Side-chain replacements in a nanobody against a Mucorales H15 domain-containing protein

The target was an H15 domain-containing protein from Mucorales fungi, possibly a single domain of it. The modelled site combined helical surfaces, neighbouring strands and connecting loops.

Target sequence: MAATRLSAGKIVKHLIAKNGPMTTQKLFEFVPTYPQQFVSKTHLKQKILKSLEGEGVLYKQVHRETAASKPNWQWQFRNAENVEKYKNAL

Starting binder, a 117-residue nanobody: EVQLVESGGGLVQPGGSLTLSCAASGFTFSSYIMAWYRQAPGKKRELVAYIDTDGGKLYMKSVKGRFTISRDNAKNSVYLQMNSLRAEDTAVYYCAAWNASLEGDYWGQGTLVTVSS

A model of the two together, with the target as the first chain:
């Protein structure tokens, strides 16, 4: 029973595995797809993403499209080893 | 027809270098994550590195600092520069591609890399 439950953390890892690095805002744009798991942008940021960072699964990296662009922070796996597990895991 | 064609494999001594190339056709290359996987005999296939559409990269722990993935969207090609090769890097290396659409992953036929004295 519990092994088939979708969690917000698993969905976040799946989205990053399929799409590559993503900002918090881009992850939040998937809320219409997973409304029971993503309650708010603050919940995603402060609970889900912070927990995954604290576990060493994800980290934030700065991204600039050009030297003149404002920086943004993208969430990424720390290492490739878990990508395959989550790419096809939903 | 989608094709991913790897090249550049061969026999190399420990500490040596190789550059793998993958030429792609039949899909919009710039919209896909491009990746290198490898499979050693008797082991599961594992993701070595990928490069996303914006040039963001990810590596497995054991190859960080030794391998570099890159892409050239004008040539529809992805590359893997492998330096400081070790015996444990011996495997068939596969080029792969996917995007978020879940319409399927594309795979090449593989190129053999053997690291041996």
């Amino acid at each position: 029973m519990a092994a088939t439950r979708l969690s917000a953390g698993k969905i976040v890892k799946h989205l990053i595995a399929k799409n590559g690095p993503m900002t918090t805002q881009k992850l939040f744009e998937f809320v219409p797809t997973y409304p029971q798991q993503f309650v708010s942008k603050t919940h995603l940021k402060q609970k889900i993403l912070k927990s995954l960072e604290g576990e060493g699964v994800l980290y934030k990296q700065v991204h600039r499209e050009t030297a003149a662009s404002k920086p943004n922070w993208q969430w990424q796996f720390r290492n490739a080893e878990n990508v395959e597990k989550y790419k096809n895991a939903l | 027809e989608v094709q991913l064609v790897e090249s550049g494999g061969g026999l190399v001594q420990p500490g040596g270098s190789l550059t793998l190339s993958c030429a792609a056709s039949g899909f919009t290359f710039s919209s896909y994550i491009m990746a290198w996987y490898r499979q050693a005999p008797g082991k599961k296939r594992e993701l070595v590195a990928y490069i996303d559409t914006d040039g963001g990269k990810l590596y497995m722990k054991s190859v960080k600092g030794r391998f570099t993935i890159s892409r050239d969207n004008a040539k529809n090609s992805v590359y893997l520069q492998m330096n400081s090769l070790r015996a444990e890097d011996t495997a068939v290396y596969y080029c792969a591609a996917w995007n978020a659409s879940l319409e399927g992953d594309y795979w090449g036929q593989g190129t053999l890399v053997t690291v041996s004295s």

Numbering is sequential along each chain rather than by antibody convention. Every structure and every effect on binding was a computational prediction, not a measurement. Each candidate was made from and compared with the best design so far, called the template.

1. The first candidate carried K57P in CDR2, where the lysine only grazed target Q76. Introducing it lowered the predicted affinity, so the starting design remained the template. No reliable binding pose emerged, and the slight original contact did not explain the loss.

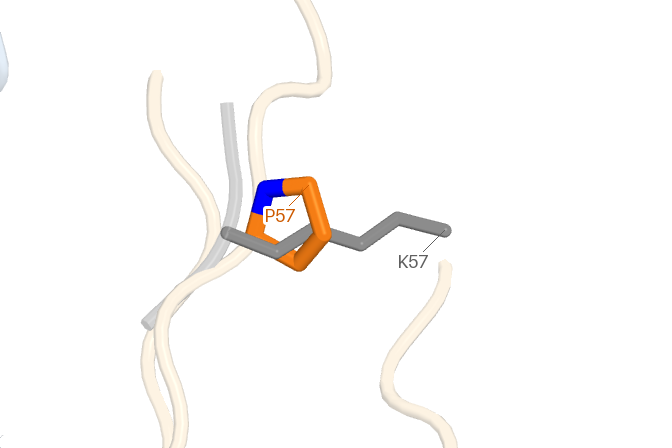
K57P overlaid on the template's pose, with the old side chain gray and the new one orange; target residues, blue in close-ups, are too distant to appear here. Only one of the repeated predictions is pictured each time, with dashes for its possible hydrogen bonds; some don't hold up in repeat predictions, and the text doesn't count them.

2. D52Y in CDR2 was combined with A100Q and L102D in CDR3. Binder D52 rested against target P21, A100 brushed target K18 and N19, and L102 brushed K18. Together, the replacements impaired predicted binding. The complex could not be modelled with confidence, and no single change could be blamed.

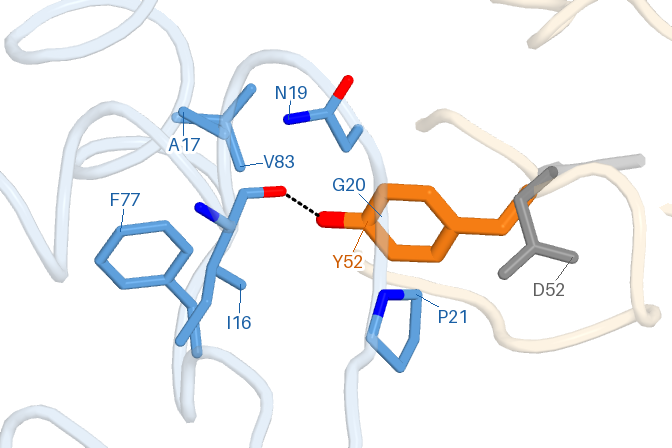
D52Y with target I16, A17, N19, G20, P21, F77 and V83.

3. A100H changed the CDR3 alanine lying at the edge of target K18 and N19. The computed consequence was weakened binding. No dependable pose was found; histidine may have been too bulky for this position.

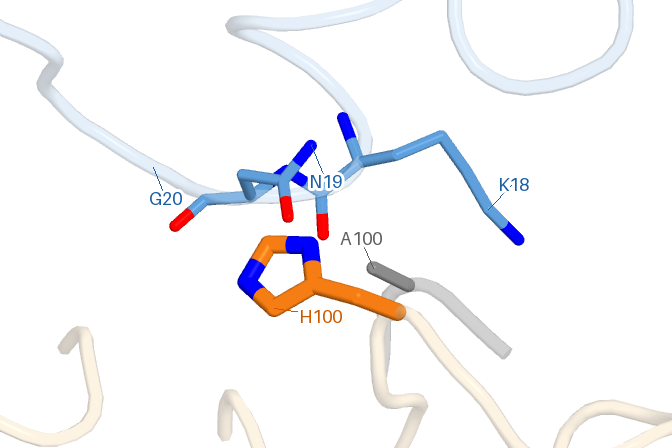
A100H overlaid on the template's pose, beside target K18, N19 and G20.

4. Y59E altered a CDR2 residue whose backbone hydrogen-bonded to the backbone of target A80. This replacement weakened the expected affinity and left the pose uncertain. Glutamate offers the same backbone groups, so the cause was probably the lost ring or the added charge.

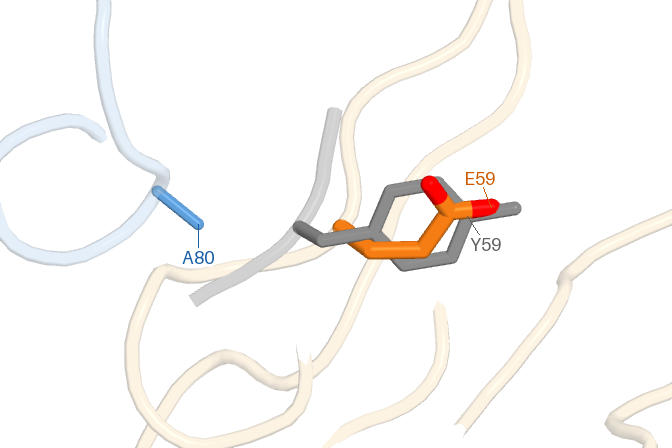
Y59E overlaid on the template's pose, beside target A80.

5. L58I in CDR2 accompanied N99M and D105G in CDR3. Binder L58 nestled against target Q76, F77, N79 and A80, N99 skimmed target K18, and D105 formed a salt bridge with target K87. The set made predicted binding weaker, with no trustworthy pose. Glycine cannot form that salt bridge, and isoleucine branches differently from leucine; either might have mattered.

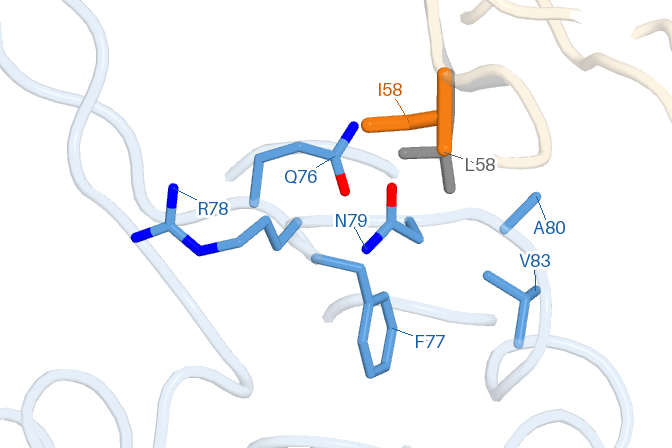
L58I overlaid on the template's pose, among target Q76 through A80 and V83.

6. I33V shortened the CDR1 side chain that lay against target N19. Introducing valine lowered the computed affinity. The binder could no longer be placed reliably, suggesting that the extra reach of isoleucine supported useful packing.

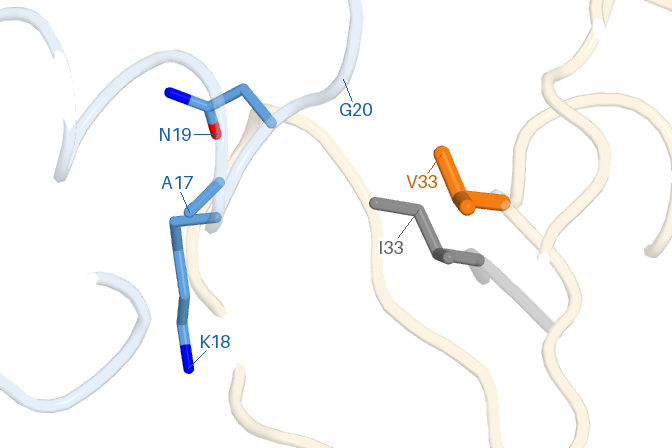
I33V with target A17, K18, N19 and G20.

7. Y50R replaced a CDR2 tyrosine that hydrogen-bonded to target Q76 and leaned on target V83. In this binder, arginine impaired predicted binding. No convincing pose resulted. A flexible, charged chain was probably a poor substitute for a ring that served both a polar and a nonpolar neighbour.

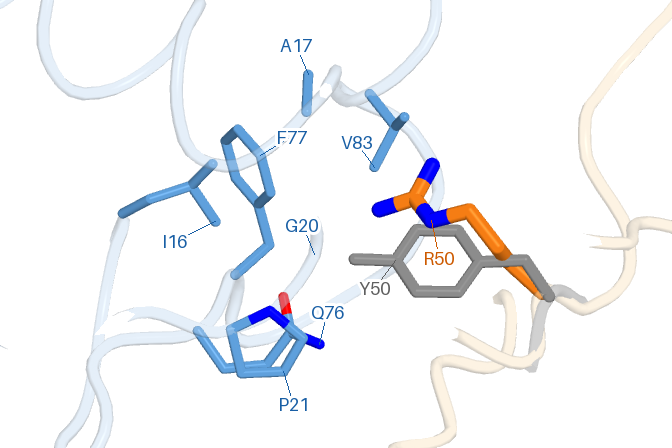
Y50R overlaid on the template's pose, with target residues including P21, Q76, F77 and V83.

8. L58Y in CDR2 came with W98Y and N99Q in CDR3. Binder L58 lay along the target stretch from Q76 to A80, and N99 grazed target K18. Binder W98 hydrogen-bonded to the target A17 backbone and pressed against target K18 and K87. The predicted consequence was weakened binding, without a reliable pose. Tyrosine may have fitted poorly at either position, but the effects were not separated.

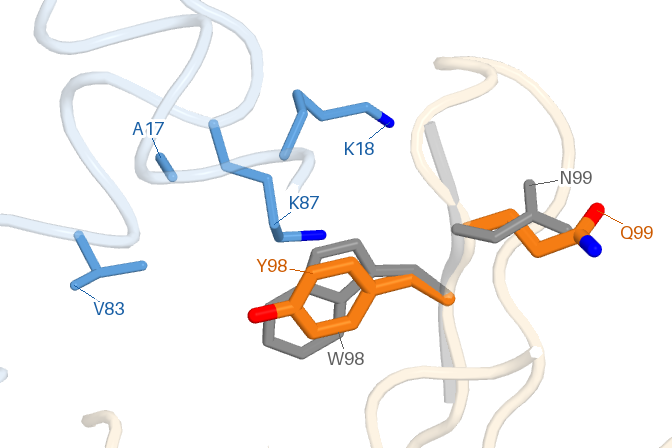
W98Y and N99Q overlaid on the template's pose, with target A17, K18, V83 and K87.

9. D52S, D54G and K57P all fell in CDR2, where D52 contacted target P21, D54 contacted target H63 and K57 brushed target Q76. The combination improved predicted affinity and became the template. S52 kept the P21 contact, G54 scarcely reached H63, and P57 had no consistent partner, while binder framework residue Y37 gained a hydrogen bond to target K87. Because K57P alone had been unfavourable, the gain presumably required one or both aspartate replacements, perhaps through reduced negative charge or a reshaped loop.

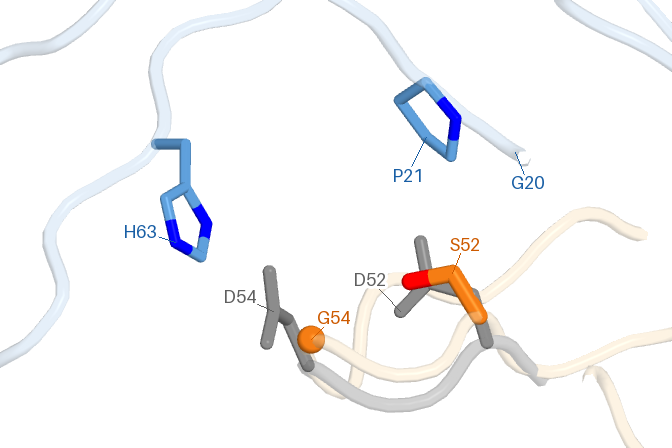
D52S and D54G with target G20, P21 and H63.

10. Y59F removed the hydroxyl from the CDR2 residue paired, backbone to backbone, with target A80. It made predicted binding stronger and was carried forward. The backbone bond persisted, so the contacts did not explain the gain.

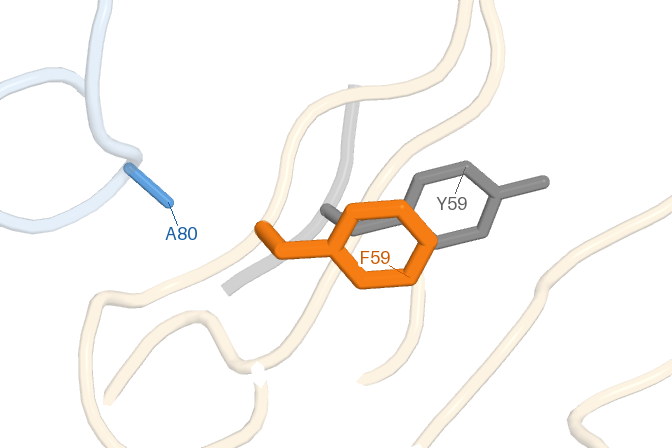
Y59F beside target A80.

11. N99Y enlarged a CDR3 residue in marginal contact with target K18. Introducing it lowered the modelled affinity. The tyrosine found no lasting partner. Binder W98 lost its packing against K18 and moved its hydrogen bond from the target A17 backbone to that of K18, and binder Y37 lost its bond to target K87. These shifts apparently outweighed new CDR2 backbone bonds to target Q61 and H63.

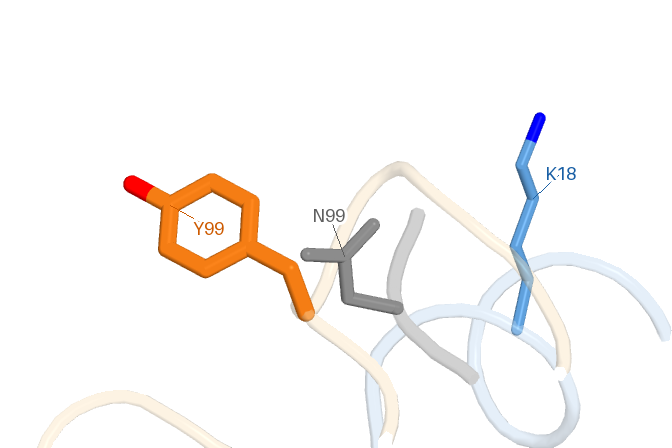
N99Y beside target K18.

12. F59L removed the aromatic ring from the CDR2 position bonded to the target A80 backbone. In this template, leucine impaired computed binding. The bond again survived, leaving no explanation in the contacts; the ring may have supported the nanobody's own structure.

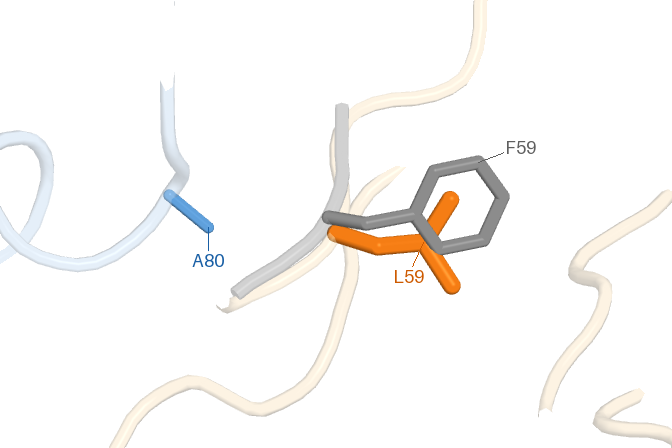
F59L beside target A80.

13. G54N, L58K and F59S were combined in CDR2. Binder G54 grazed target H63, L58 covered target Q76, F77, N79 and A80, and F59 held the backbone bond to A80. The predicted consequence was greatly weakened binding, with no credible pose. Exchanging adjacent hydrophobic residues for charged and polar ones was a plausible cause, although losing the glycine could also have contributed.

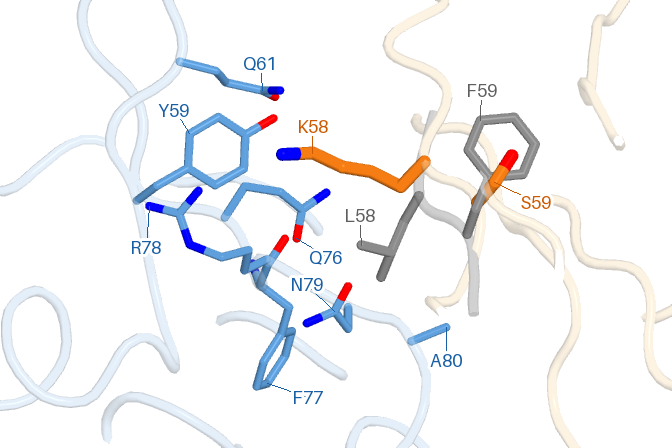
Binder L58K and F59S overlaid on the template's pose, with target Y59, Q61 and Q76 through A80.

14. N99G, L102R and D105N were combined in CDR3. Binder N99 brushed target K18, the L102 backbone hydrogen-bonded to that lysine, and D105 paired with target K87 while lying near the like-charged target E84. The set weakened predicted affinity. G99 and R102 made no persistent contacts, N105 hardly reached K87, and binder W98 lost its bond to target A17. Binder Y50 shifted its packing, and P57 gained a backbone bond to target Q61. The lost salt bridge and hydrogen bonds may have cost more than relief from repulsion returned.

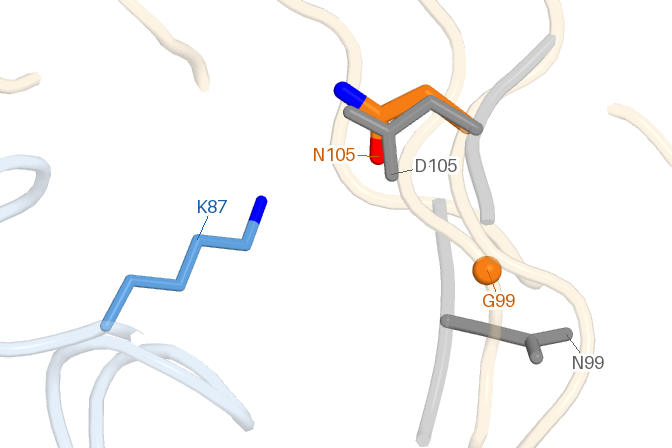
D105N and N99G near target K87, with the template overlaid on the candidate's pose.

15. S52K lengthened a CDR2 side chain that, in this template, only lightly touched target P21. It made predicted binding stronger, and the candidate became the template. K52 lay along target N19, G20 and P21 and hydrogen-bonded to the backbones of N19 and P21. The binder backbone also gained bonds from G54 and G56 to target Q74, and from P57 to target Q61. Lysine probably suited this loop because its hydrocarbon stem could pack while its amino group reached backbone carbonyls.

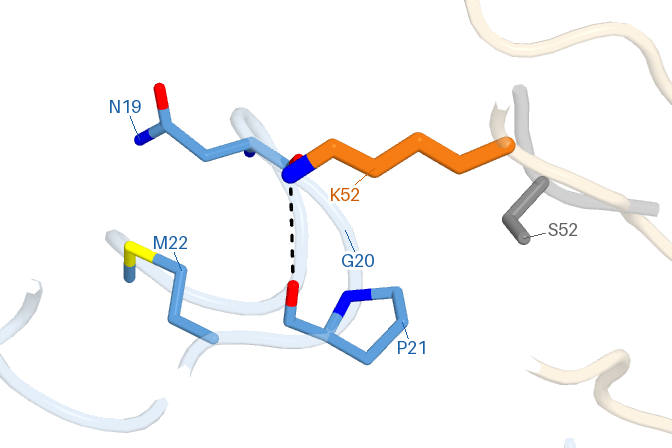
S52K with target N19, G20, P21 and M22.

16. G55H added a side chain to a CDR2 glycine whose backbone hydrogen-bonded to target H63. Introducing it lowered the predicted affinity, and it was not retained. H55 contacted target P21 and H63 and hydrogen-bonded to target Q74, but binder K52 lost its P21 packing, and G54 and G56 lost their bonds to Q74. The histidine seemingly displaced better interactions than it supplied.

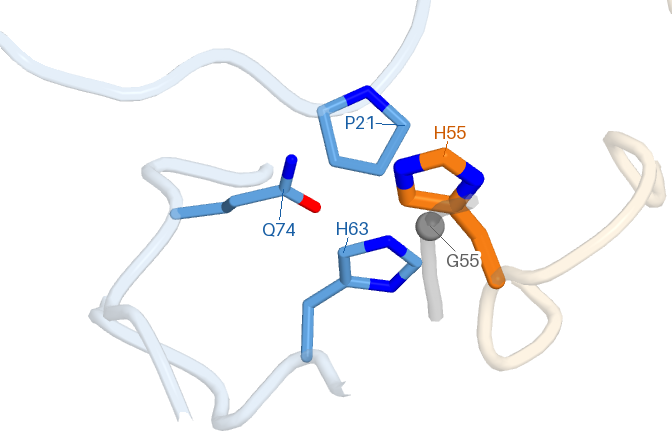
G55H with target P21, H63 and Q74.

Candidate 15 was the best overall, with far better predicted binding than the starting design. Its net replacements were D52K, D54G, K57P and Y59F, all in CDR2.

Final sequence: EVQLVESGGGLVQPGGSLTLSCAASGFTFSSYIMAWYRQAPGKKRELVAYIKTGGGPLFMKSVKGRFTISRDNAKNSVYLQMNSLRAEDTAVYYCAAWNASLEGDYWGQGTLVTVSS

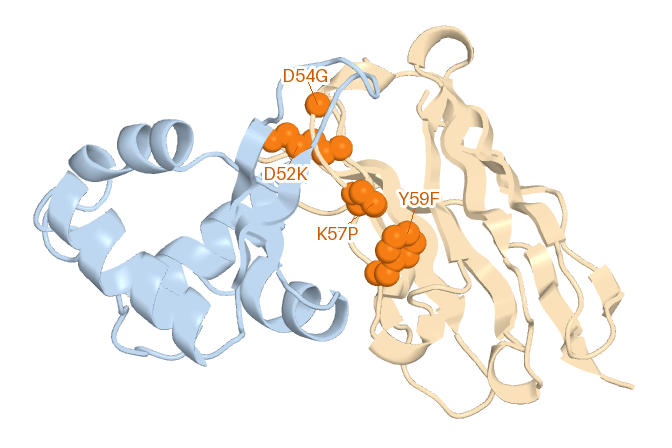
The final complex, with the target pale blue, the binder pale orange and side chains that differ from the start shown as orange spheres.

The predictions favoured a CDR2 that presented its backbone to the target's strands. Binder glycines 54 to 56 and P57 hydrogen-bonded along target Q61, H63, Q74 and Q76, although the proline was favoured only in combination. Around that turn, the preferred binder had lysine at 52 for the target N19 to P21 segment, tyrosine at 50 for target Q76 and V83, leucine at 58 against target Q76 to A80, and phenylalanine at 59. Isoleucine at binder position 33 covered target N19.

In CDR3, the favoured design kept a large aromatic at 98 against target K18 and K87, and an acid at 105 for K87; like L58, these were changed only in groups. Framework residues Y37, L47, K61 and K64 contacted the target between R78 and K87 but were never varied. The predictions argued against bulky rings at binder positions 55, 99 and 100, shortening residue 33, arginine at 50, and removing the ring at 59.